The target is a DUF3558 domain-containing protein from Pseudonocardiaceae, possibly just one domain of it.

Target sequence: MDGRLRRTAPLAALVAGVFLLSACGGGDAASEETSKRLPEGNDACELLEQGAAATALGVSDVEVTPSGFQCDFRAVDGFAGANVIRGQAMDAMATGEEVDLEGTPGTRLEGAGESSCGVGVTLDPDDEAQQFAVIANSDTSDDAKDPCTLSDDVAQAVLNGLPE

Starting nanobody, numbered sequentially along the chain: QVQLVESGGGSVQAGGSLRLSCAASGVIDDIYRWGWFRQAPGKQREFVAAIRLDTGKTYYADSVKGRFTITRDNAKNTMYLQMDSLKPEDTAVYYCNAQLYGLFLFDNDYWGQGTQVTVSS

Computed backbone of the complex, before any changes:
């Protein structure tokens, strides 16, 4: 007796109600903000190439003067310039104003006068080596860039040179 | 750390001349820019002329080119602004200014008290 007992049990696929909380997984803005890091070492001139400094300052060329954790970039003609300070965000000069460097937060630094301004950047609050500052001085022409804009453009040039 | 003392201001008729002086004392070896700014009533302070001390090159605002001459006497630590062919629009308080090299100085930009220049038509 050939019993062709076929079939069909309805597939009661109980989807095991693995309750998916749809709260998983957007990217974290905090993760992105911590991805940029300064290279190892304490030499500030390593943070910014001469050509990138000249472009950020809006000048044809700069003279680079190294001083360990500081690097001075001065226009070869006129008075525009910036100093890059490594290993410090210069918090003692902070105004409390926040600066946005294309998604990287910075802190406004008070310059020594109307022709100077700065920005401090902390990339990792748990590692003092992962911070820098820029103090910039404007040229004296009527169409010179604002010194706060100069400091921010130079700081952005430092950030743009960092690996992601 | 730098003191600046201006002198030589006063009143003059249009077309006249004045010479301003700025005597510097203190830590003057670190001066990068040494020059003059001016401020007319109700206007922003504006650049007039400066010497870049590492090169000795002089710089002038377009409004004063050919009329003003900045010079330096190293023996006296004194900078001069010779102002010729003066116009009523040159009326302002003139400030001596020194900017020092370096970022760790709280006061890397120093100002004198100002000297009045008045040019009557």
């Amino acid at each position: 007796m050939d019993g062709r007992l076929r079939r069909t049990a309805p597939l009661a696929a109980l989807v095991a109600g693995v309750f998916l909380l749809s709260a998983c997984g957007g990217g974290d803005a905090a993760s992105e903000e911590t991805s940029k890091r300064l290279p190892e070492g304490n030499d500030a001139c390593e943070l910014l190439e001469q050509g990138a400094a000249a472009t950020a300052l809006g000048v044809s060329d700069v003279e680079v003067t190294p001083s360990g954790f500081q690097c001075d970039f001065r226009a070869v003609d006129g008075f525009a310039g910036a100093n890059v300070i490594r290993g410090q965000a210069m918090d003692a000069m902070a105004t409390g104003e926040e600066v946005d460097l294309e998604g990287t937060p910075g802190t406004r630094l008070e310059g020594a006068g109307e022709s100077s301004c700065g920005v401090g950047v902390t990339l990792d609050p748990d590692d003092e080596a992962q911070q820098f500052a820029v103090i910039a001085n404007s040229d004296t022409s009527d169409d010179a860039k604002d010194p706060c804009t100069l400091s921010d453009d130079v700081a952005q040039a430092v950030l743009n040179g960092l690996p992601e | 750390q730098v003191q600046l003392v201006e002198s030589g201001g006063g009143s003059v008729q249009a077309g006249g001349s004045l010479r301003l002086s700025c005597a510097a004392s203190g830590v003057i070896d670190d001066i990068y820019r040494w020059g003059w700014f001016r401020q007319a009533p109700g206007k922003q302070r504006e650049f007039v002329a400066a010497i870049r001390l590492d090169t000795g090159k002089t710089y002038y605002a377009d409004s004063v080119k050919g009329r003003f001459t900045i010079t330096r006497d190293n023996a006296k630590n004194t900078m001069y602004l010779q102002m010729d062919s003066l116009k009523p629009e040159d009326t302002a308080v003139y400030y001596c200014n020194a900017q020092l090299y370096g970022l760790f100085l709280f006061d890397n930009d120093y100002w004198g008290q100002g000297t009045q220049v008045t040019v009557s038509s």

All structures and binding changes here are computed predictions, not measurements.

## Step 1: F104L

The binder's F104, in CDR3, only grazes target F69 and Q70. Replacing it with leucine is predicted to be harmless. L104 packs against target Q70 and I85, suggesting that a smaller hydrophobic side chain serves equally well in this pose. The starting design remains the current lead.

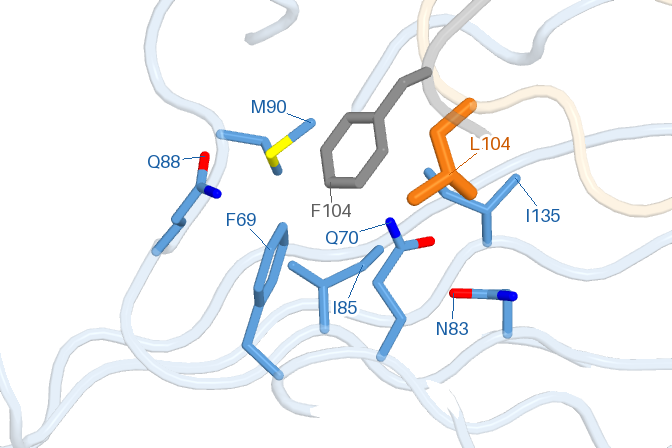
F104L near target F69, Q70 and I85, with the old side chain in gray, the new one in orange and target residues in blue. These views use one predicted model apiece and draw its polar contacts as dashes; the text counts only contacts that most of the models share.

## Step 2: L103Q

The neighboring L103 makes marginal contact with target Q70 and N83. With glutamine here, predicted affinity is essentially unchanged, and the edit is not kept. Q103 hydrogen bonds to Q70 through its backbone, so the side chain itself probably matters little.

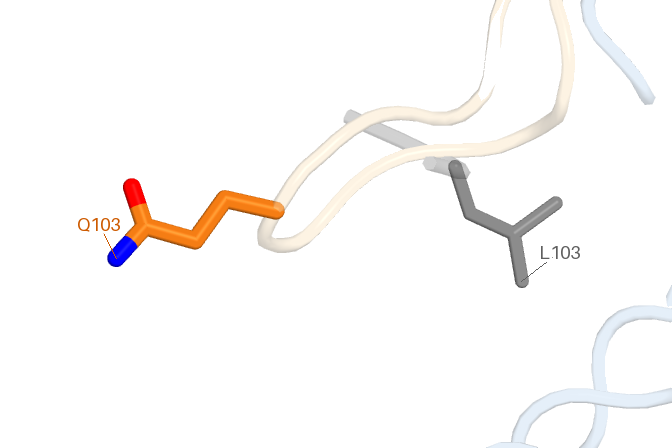
L103Q, with the old binder overlaid on the new pose and no target residue near enough to draw.

## Step 3: R52L

In CDR2, R52 hydrogen bonds to the backbone of target A75, V76 and G78 and rests against F79. Predicted affinity falls sharply with leucine, and the current lead stands. The variant has no reliable docked position. Leucine cannot donate side-chain hydrogen bonds, which likely leaves this target loop without an anchor.

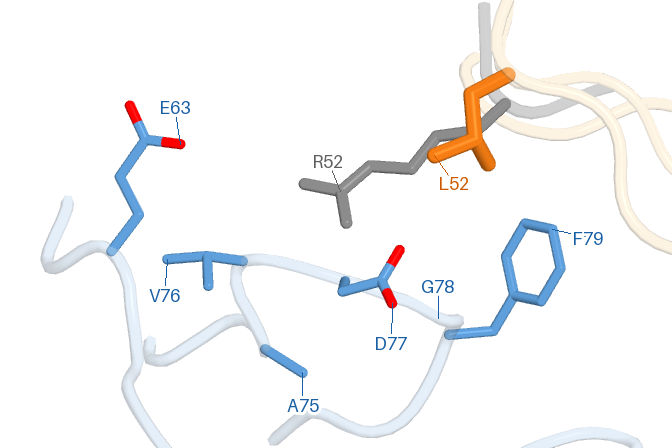
R52L overlaid on the earlier pose, beside target A75, V76, G78 and F79.

## Step 4: Y59V

Also in CDR2, Y59 hydrogen bonds to target D77 and the G78 backbone while packing against G78 and F79. Valine is predicted to be very harmful and is discarded. The binder can no longer be placed with confidence, plausibly because valine lacks both the hydroxyl and the reach of the ring.

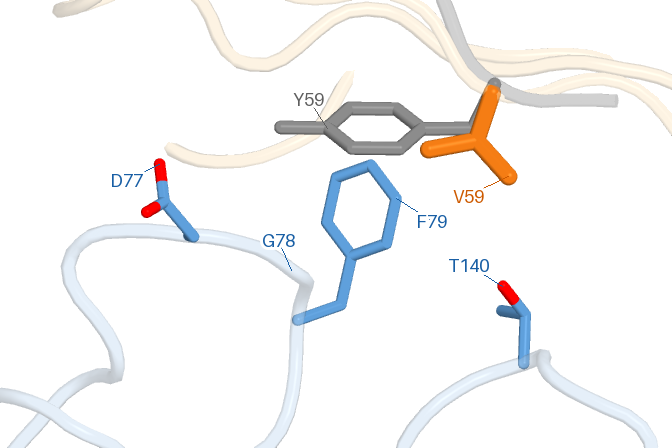
Y59V with target D77, G78, F79 and T140.

## Step 5: D107M

D107 in CDR3 has no consistent contact with the target. Computed binding goes up substantially with methionine, and this variant becomes the current lead. M107 packs against target N137, the pose shifts, and the binder's F106 now lies against target M93, G111 and I135. Exchanging an unpaired charge for a flexible nonpolar side chain may let CDR3 settle onto this hydrophobic surface.

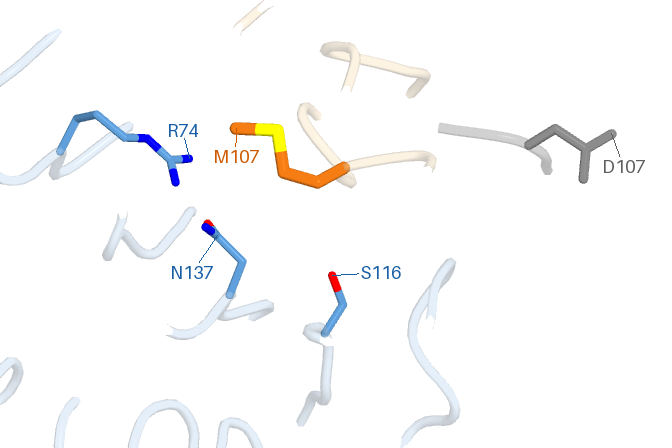
D107M near target R74, S116 and N137, with the old binder overlaid on the new pose.

## Step 6: Q99H

Q99 in CDR3, which initially hydrogen bonded to target N137, bonds to S115 in the current lead. Histidine is expected to reduce affinity greatly and is not adopted. No dependable complex emerges, perhaps because the rigid ring cannot put a polar group where glutamine holds its amide.

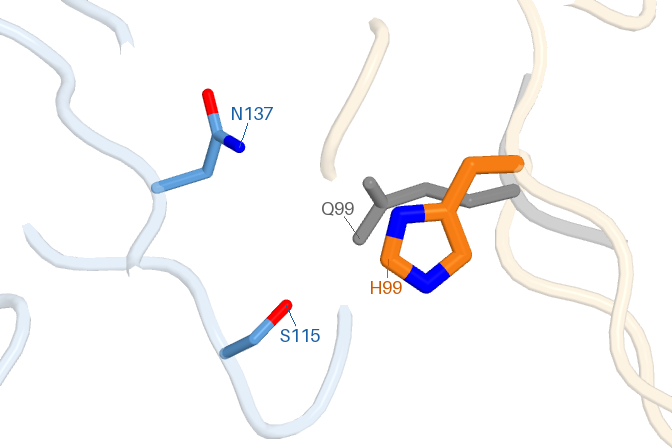
Q99H overlaid on the earlier pose, next to target S115 and N137.

## Step 7: D109Y

The binder's D109, late in CDR3, brushes target G113, E114 and S115. Predicted affinity is far lower with tyrosine, so aspartate stays. The variant's placement is uncertain, and such light contacts do not explain the loss. A bulky ring might crowd the target loop or reshape CDR3.

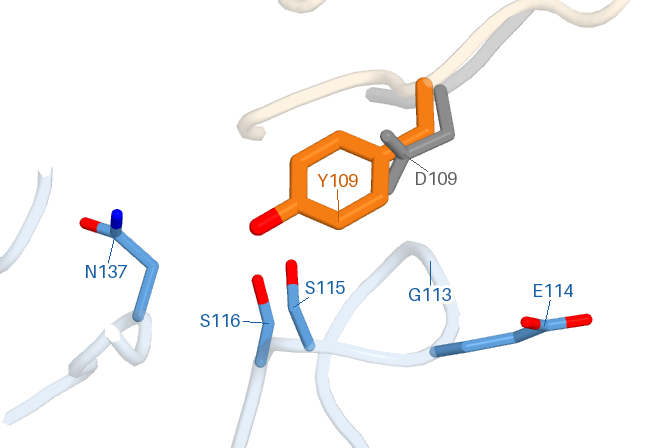
D109Y overlaid on the earlier pose, alongside target G113, E114 and S115.

## Step 8: R52Q

In the current lead, R52 hydrogen bonds to the backbone of target A75 and G78 and still contacts F79. With glutamine, computed binding goes down steeply, and arginine is retained. As with leucine, no convincing pose is found. Polarity alone seems insufficient: the loop probably needs arginine's length and its hydrogen-donating guanidinium group.

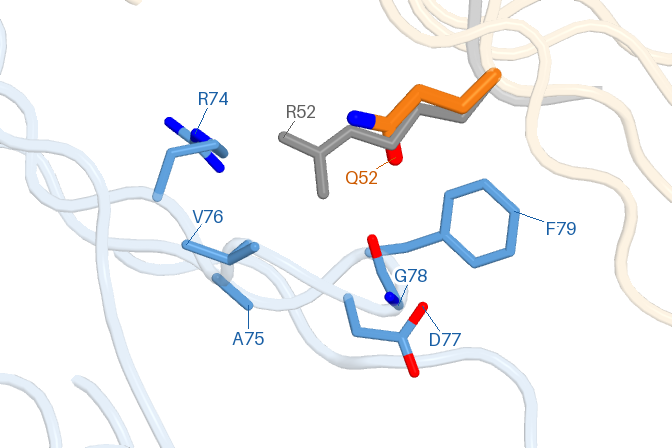
R52Q overlaid on the earlier pose, beside target A75, G78 and F79.

## Step 9: F104R

F104 now packs against target F69, Q70, I85 and M90, and its backbone hydrogen bonds to N83. Arginine is predicted to be strongly harmful and is dropped. R104 is left with a backbone hydrogen bond to Q70. The binder's L105 moves from target N83 to M90, and F106 loses target G111. A charge likely suits this largely nonpolar patch poorly, unsettling the adjacent residues too.

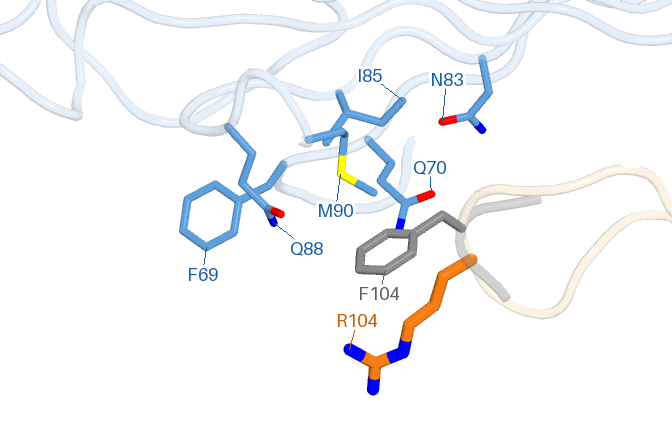
R104 and the F104 it replaces, among target F69, Q70, N83, I85 and M90.

## Step 10: K57R

K57 in CDR2 forms a salt bridge with target D77. Arginine leaves predicted affinity about level, and the current lead is unchanged. R57 makes the same salt bridge, so either positive side chain appears adequate.

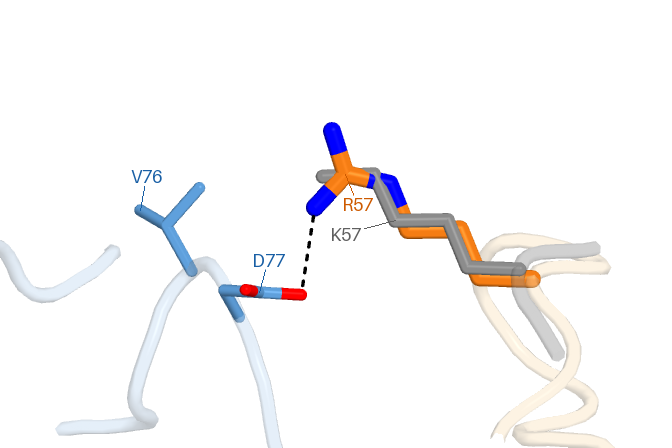
K57R beside target V76 and D77.

## Step 11: F106W

F106 in CDR3 lies against target M93, G111 and I135. Tryptophan is expected to enhance affinity, and it joins M107 in the current lead. W106 keeps those contacts, extends to target L109, E110, S116 and C117, and hydrogen bonds to the G113 backbone. The larger indole probably fills the site more completely, and it offers an NH donor that phenylalanine lacks.

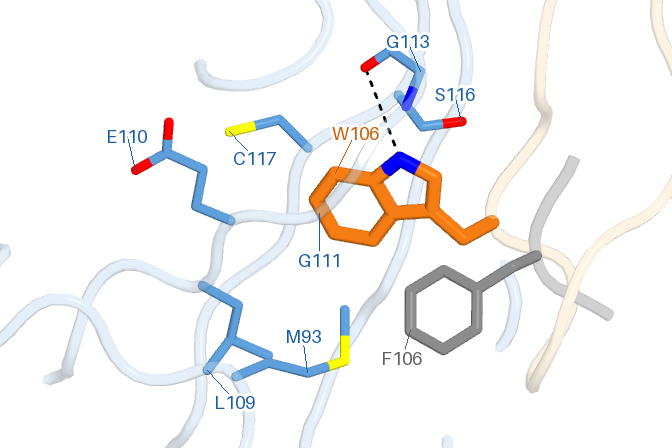
F106W amid target M93, L109, G111, G113, S116 and C117.

## Step 12: Y32P

Y32 in CDR1 packs against target R74 and F79 and hydrogen bonds to the F79 backbone. With proline, predicted affinity falls a long way, and the edit is set aside. The variant has no well-defined binding position. Losing the aromatic ring and hydroxyl is a likely cause, and proline may also distort CDR1.

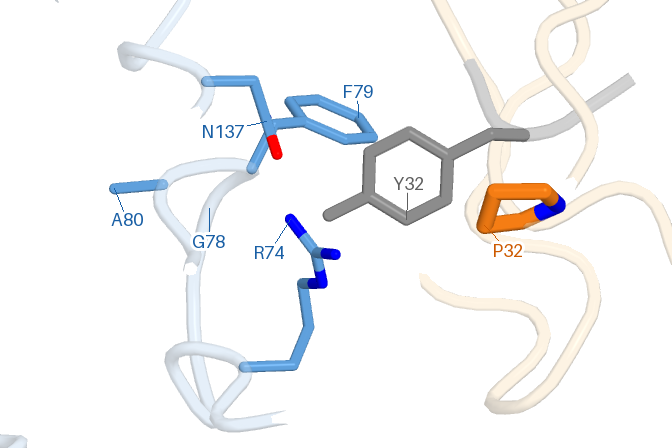
Y32P near target R74, F79 and A80.

## Step 13: F104Y

F104 still contacts target F69, Q70, I85 and M90, with a backbone hydrogen bond to N83. Tyrosine is predicted to be harmless, though it earns no place in the current lead. Y104 reproduces all these contacts. Together with the leucine and arginine results, this suggests that the patch accepts uncharged side chains with ample nonpolar surface.

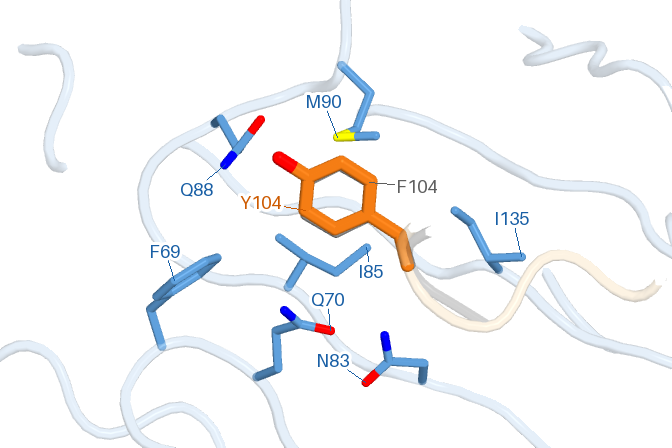
F104Y among target F69, Q70, N83, I85 and M90.

## Step 14: Q99R

The binder's Q99 continues to hydrogen bond to target S115. Computed binding goes down markedly with arginine, so glutamine remains. The complex again cannot be modelled reliably. Histidine and arginine can both form hydrogen bonds, so the position probably depends on glutamine's particular size and neutral amide.

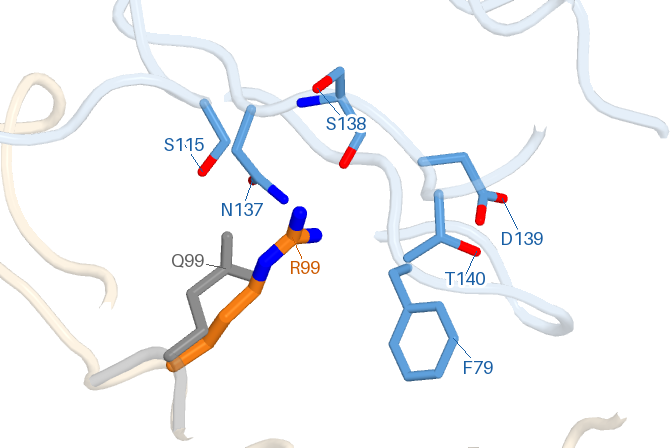
Q99R overlaid on the earlier pose, near target S115, N137 and D139.

## Step 15: L105G

L105 in CDR3 packs against target D72 and N83. Removing its side chain makes little difference to predicted affinity, and the current lead keeps leucine. G105 only skims target N83, S116 and I135. The binder's Y101 gains packing and a hydrogen bond with target D72, while W106 and N108 lose their hydrogen bonds to the target's G113 backbone. These changes may roughly cancel.

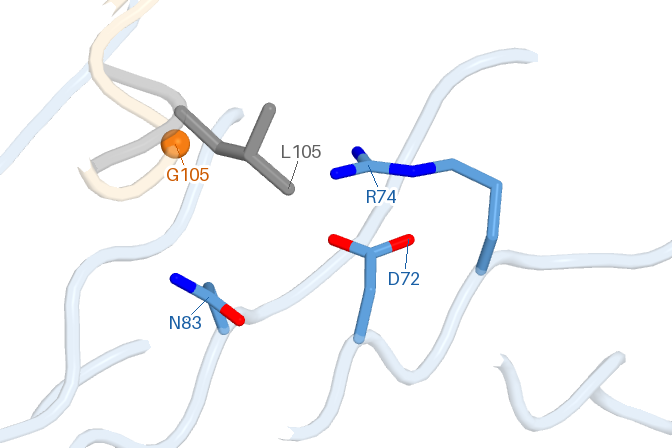
L105G with target D72, R74 and N83.

## Step 16: Y32R

Y32 sits against target R74 and F79 and bonds to the F79 backbone. Predicted affinity is much lower with arginine, which is not carried forward. R32 forms a salt bridge with target E63 and the pose shifts, bringing the binder's D54 near that same negative charge. Binder R52 and Y101 gain hydrogen bonds to the target's V76 backbone and D72, respectively. However, F37 loses its packing on target T140, Y59 its packing on D77, and F104 its backbone bond to N83. As with proline, the loss of tyrosine's fit against R74 and F79 probably matters, and the salt bridge does not compensate.

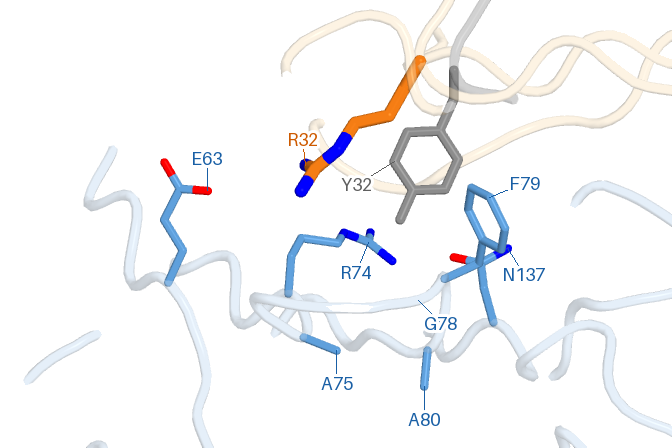
Y32R near target E63, R74 and F79.

## The final design

The best design overall carries F106W+D107M. Its predicted affinity is far higher than that of the starting nanobody, and its interface is modelled with confidence.

Final sequence: QVQLVESGGGSVQAGGSLRLSCAASGVIDDIYRWGWFRQAPGKQREFVAAIRLDTGKTYYADSVKGRFTITRDNAKNTMYLQMDSLKPEDTAVYYCNAQLYGLFLWMNDYWGQGTQVTVSS

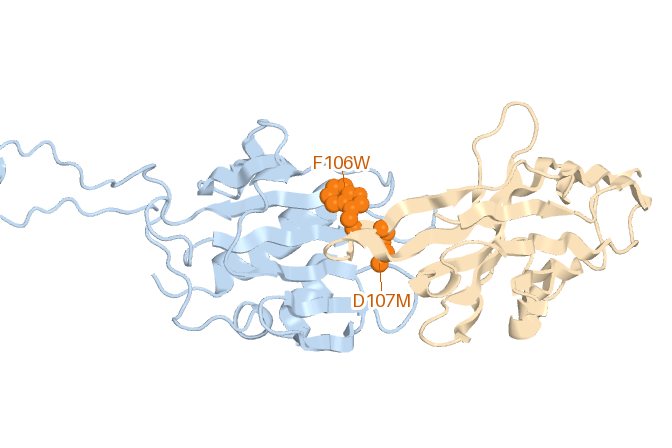
The final complex, with the target in pale blue, the binder in pale orange and the edited side chains as orange spheres.

## What the predictions favor

The predictions favor a binder that holds the target's A75–F79 loop with aromatic packing and hydrogen bonds, many of them to its backbone. Tyrosine at binder positions 32 and 59 and arginine at 52 provide this, and every replacement tried at these positions is predicted to be very harmful. Binder R33 and A50 also contact target F79, and R33, F37 and F47 meet T140, though none was varied.

In CDR3, the predictions favor tryptophan at 106, against target M93, L109 and I135, and methionine over aspartate at 107, beside N137. Position 104 suits phenylalanine or tyrosine against target F69, I85 and M90, with leucine tolerated in the starting pose. Q99 and D109, which both hydrogen bond to target S115 in the final model, are best retained. There is more latitude at 57, 103 and 105, which accept arginine, glutamine and glycine, respectively.

The changes to avoid are shortening R52 or Y59, replacing the ring of Y32, putting a positive charge at 104, and placing bulkier side chains at 99 or 109.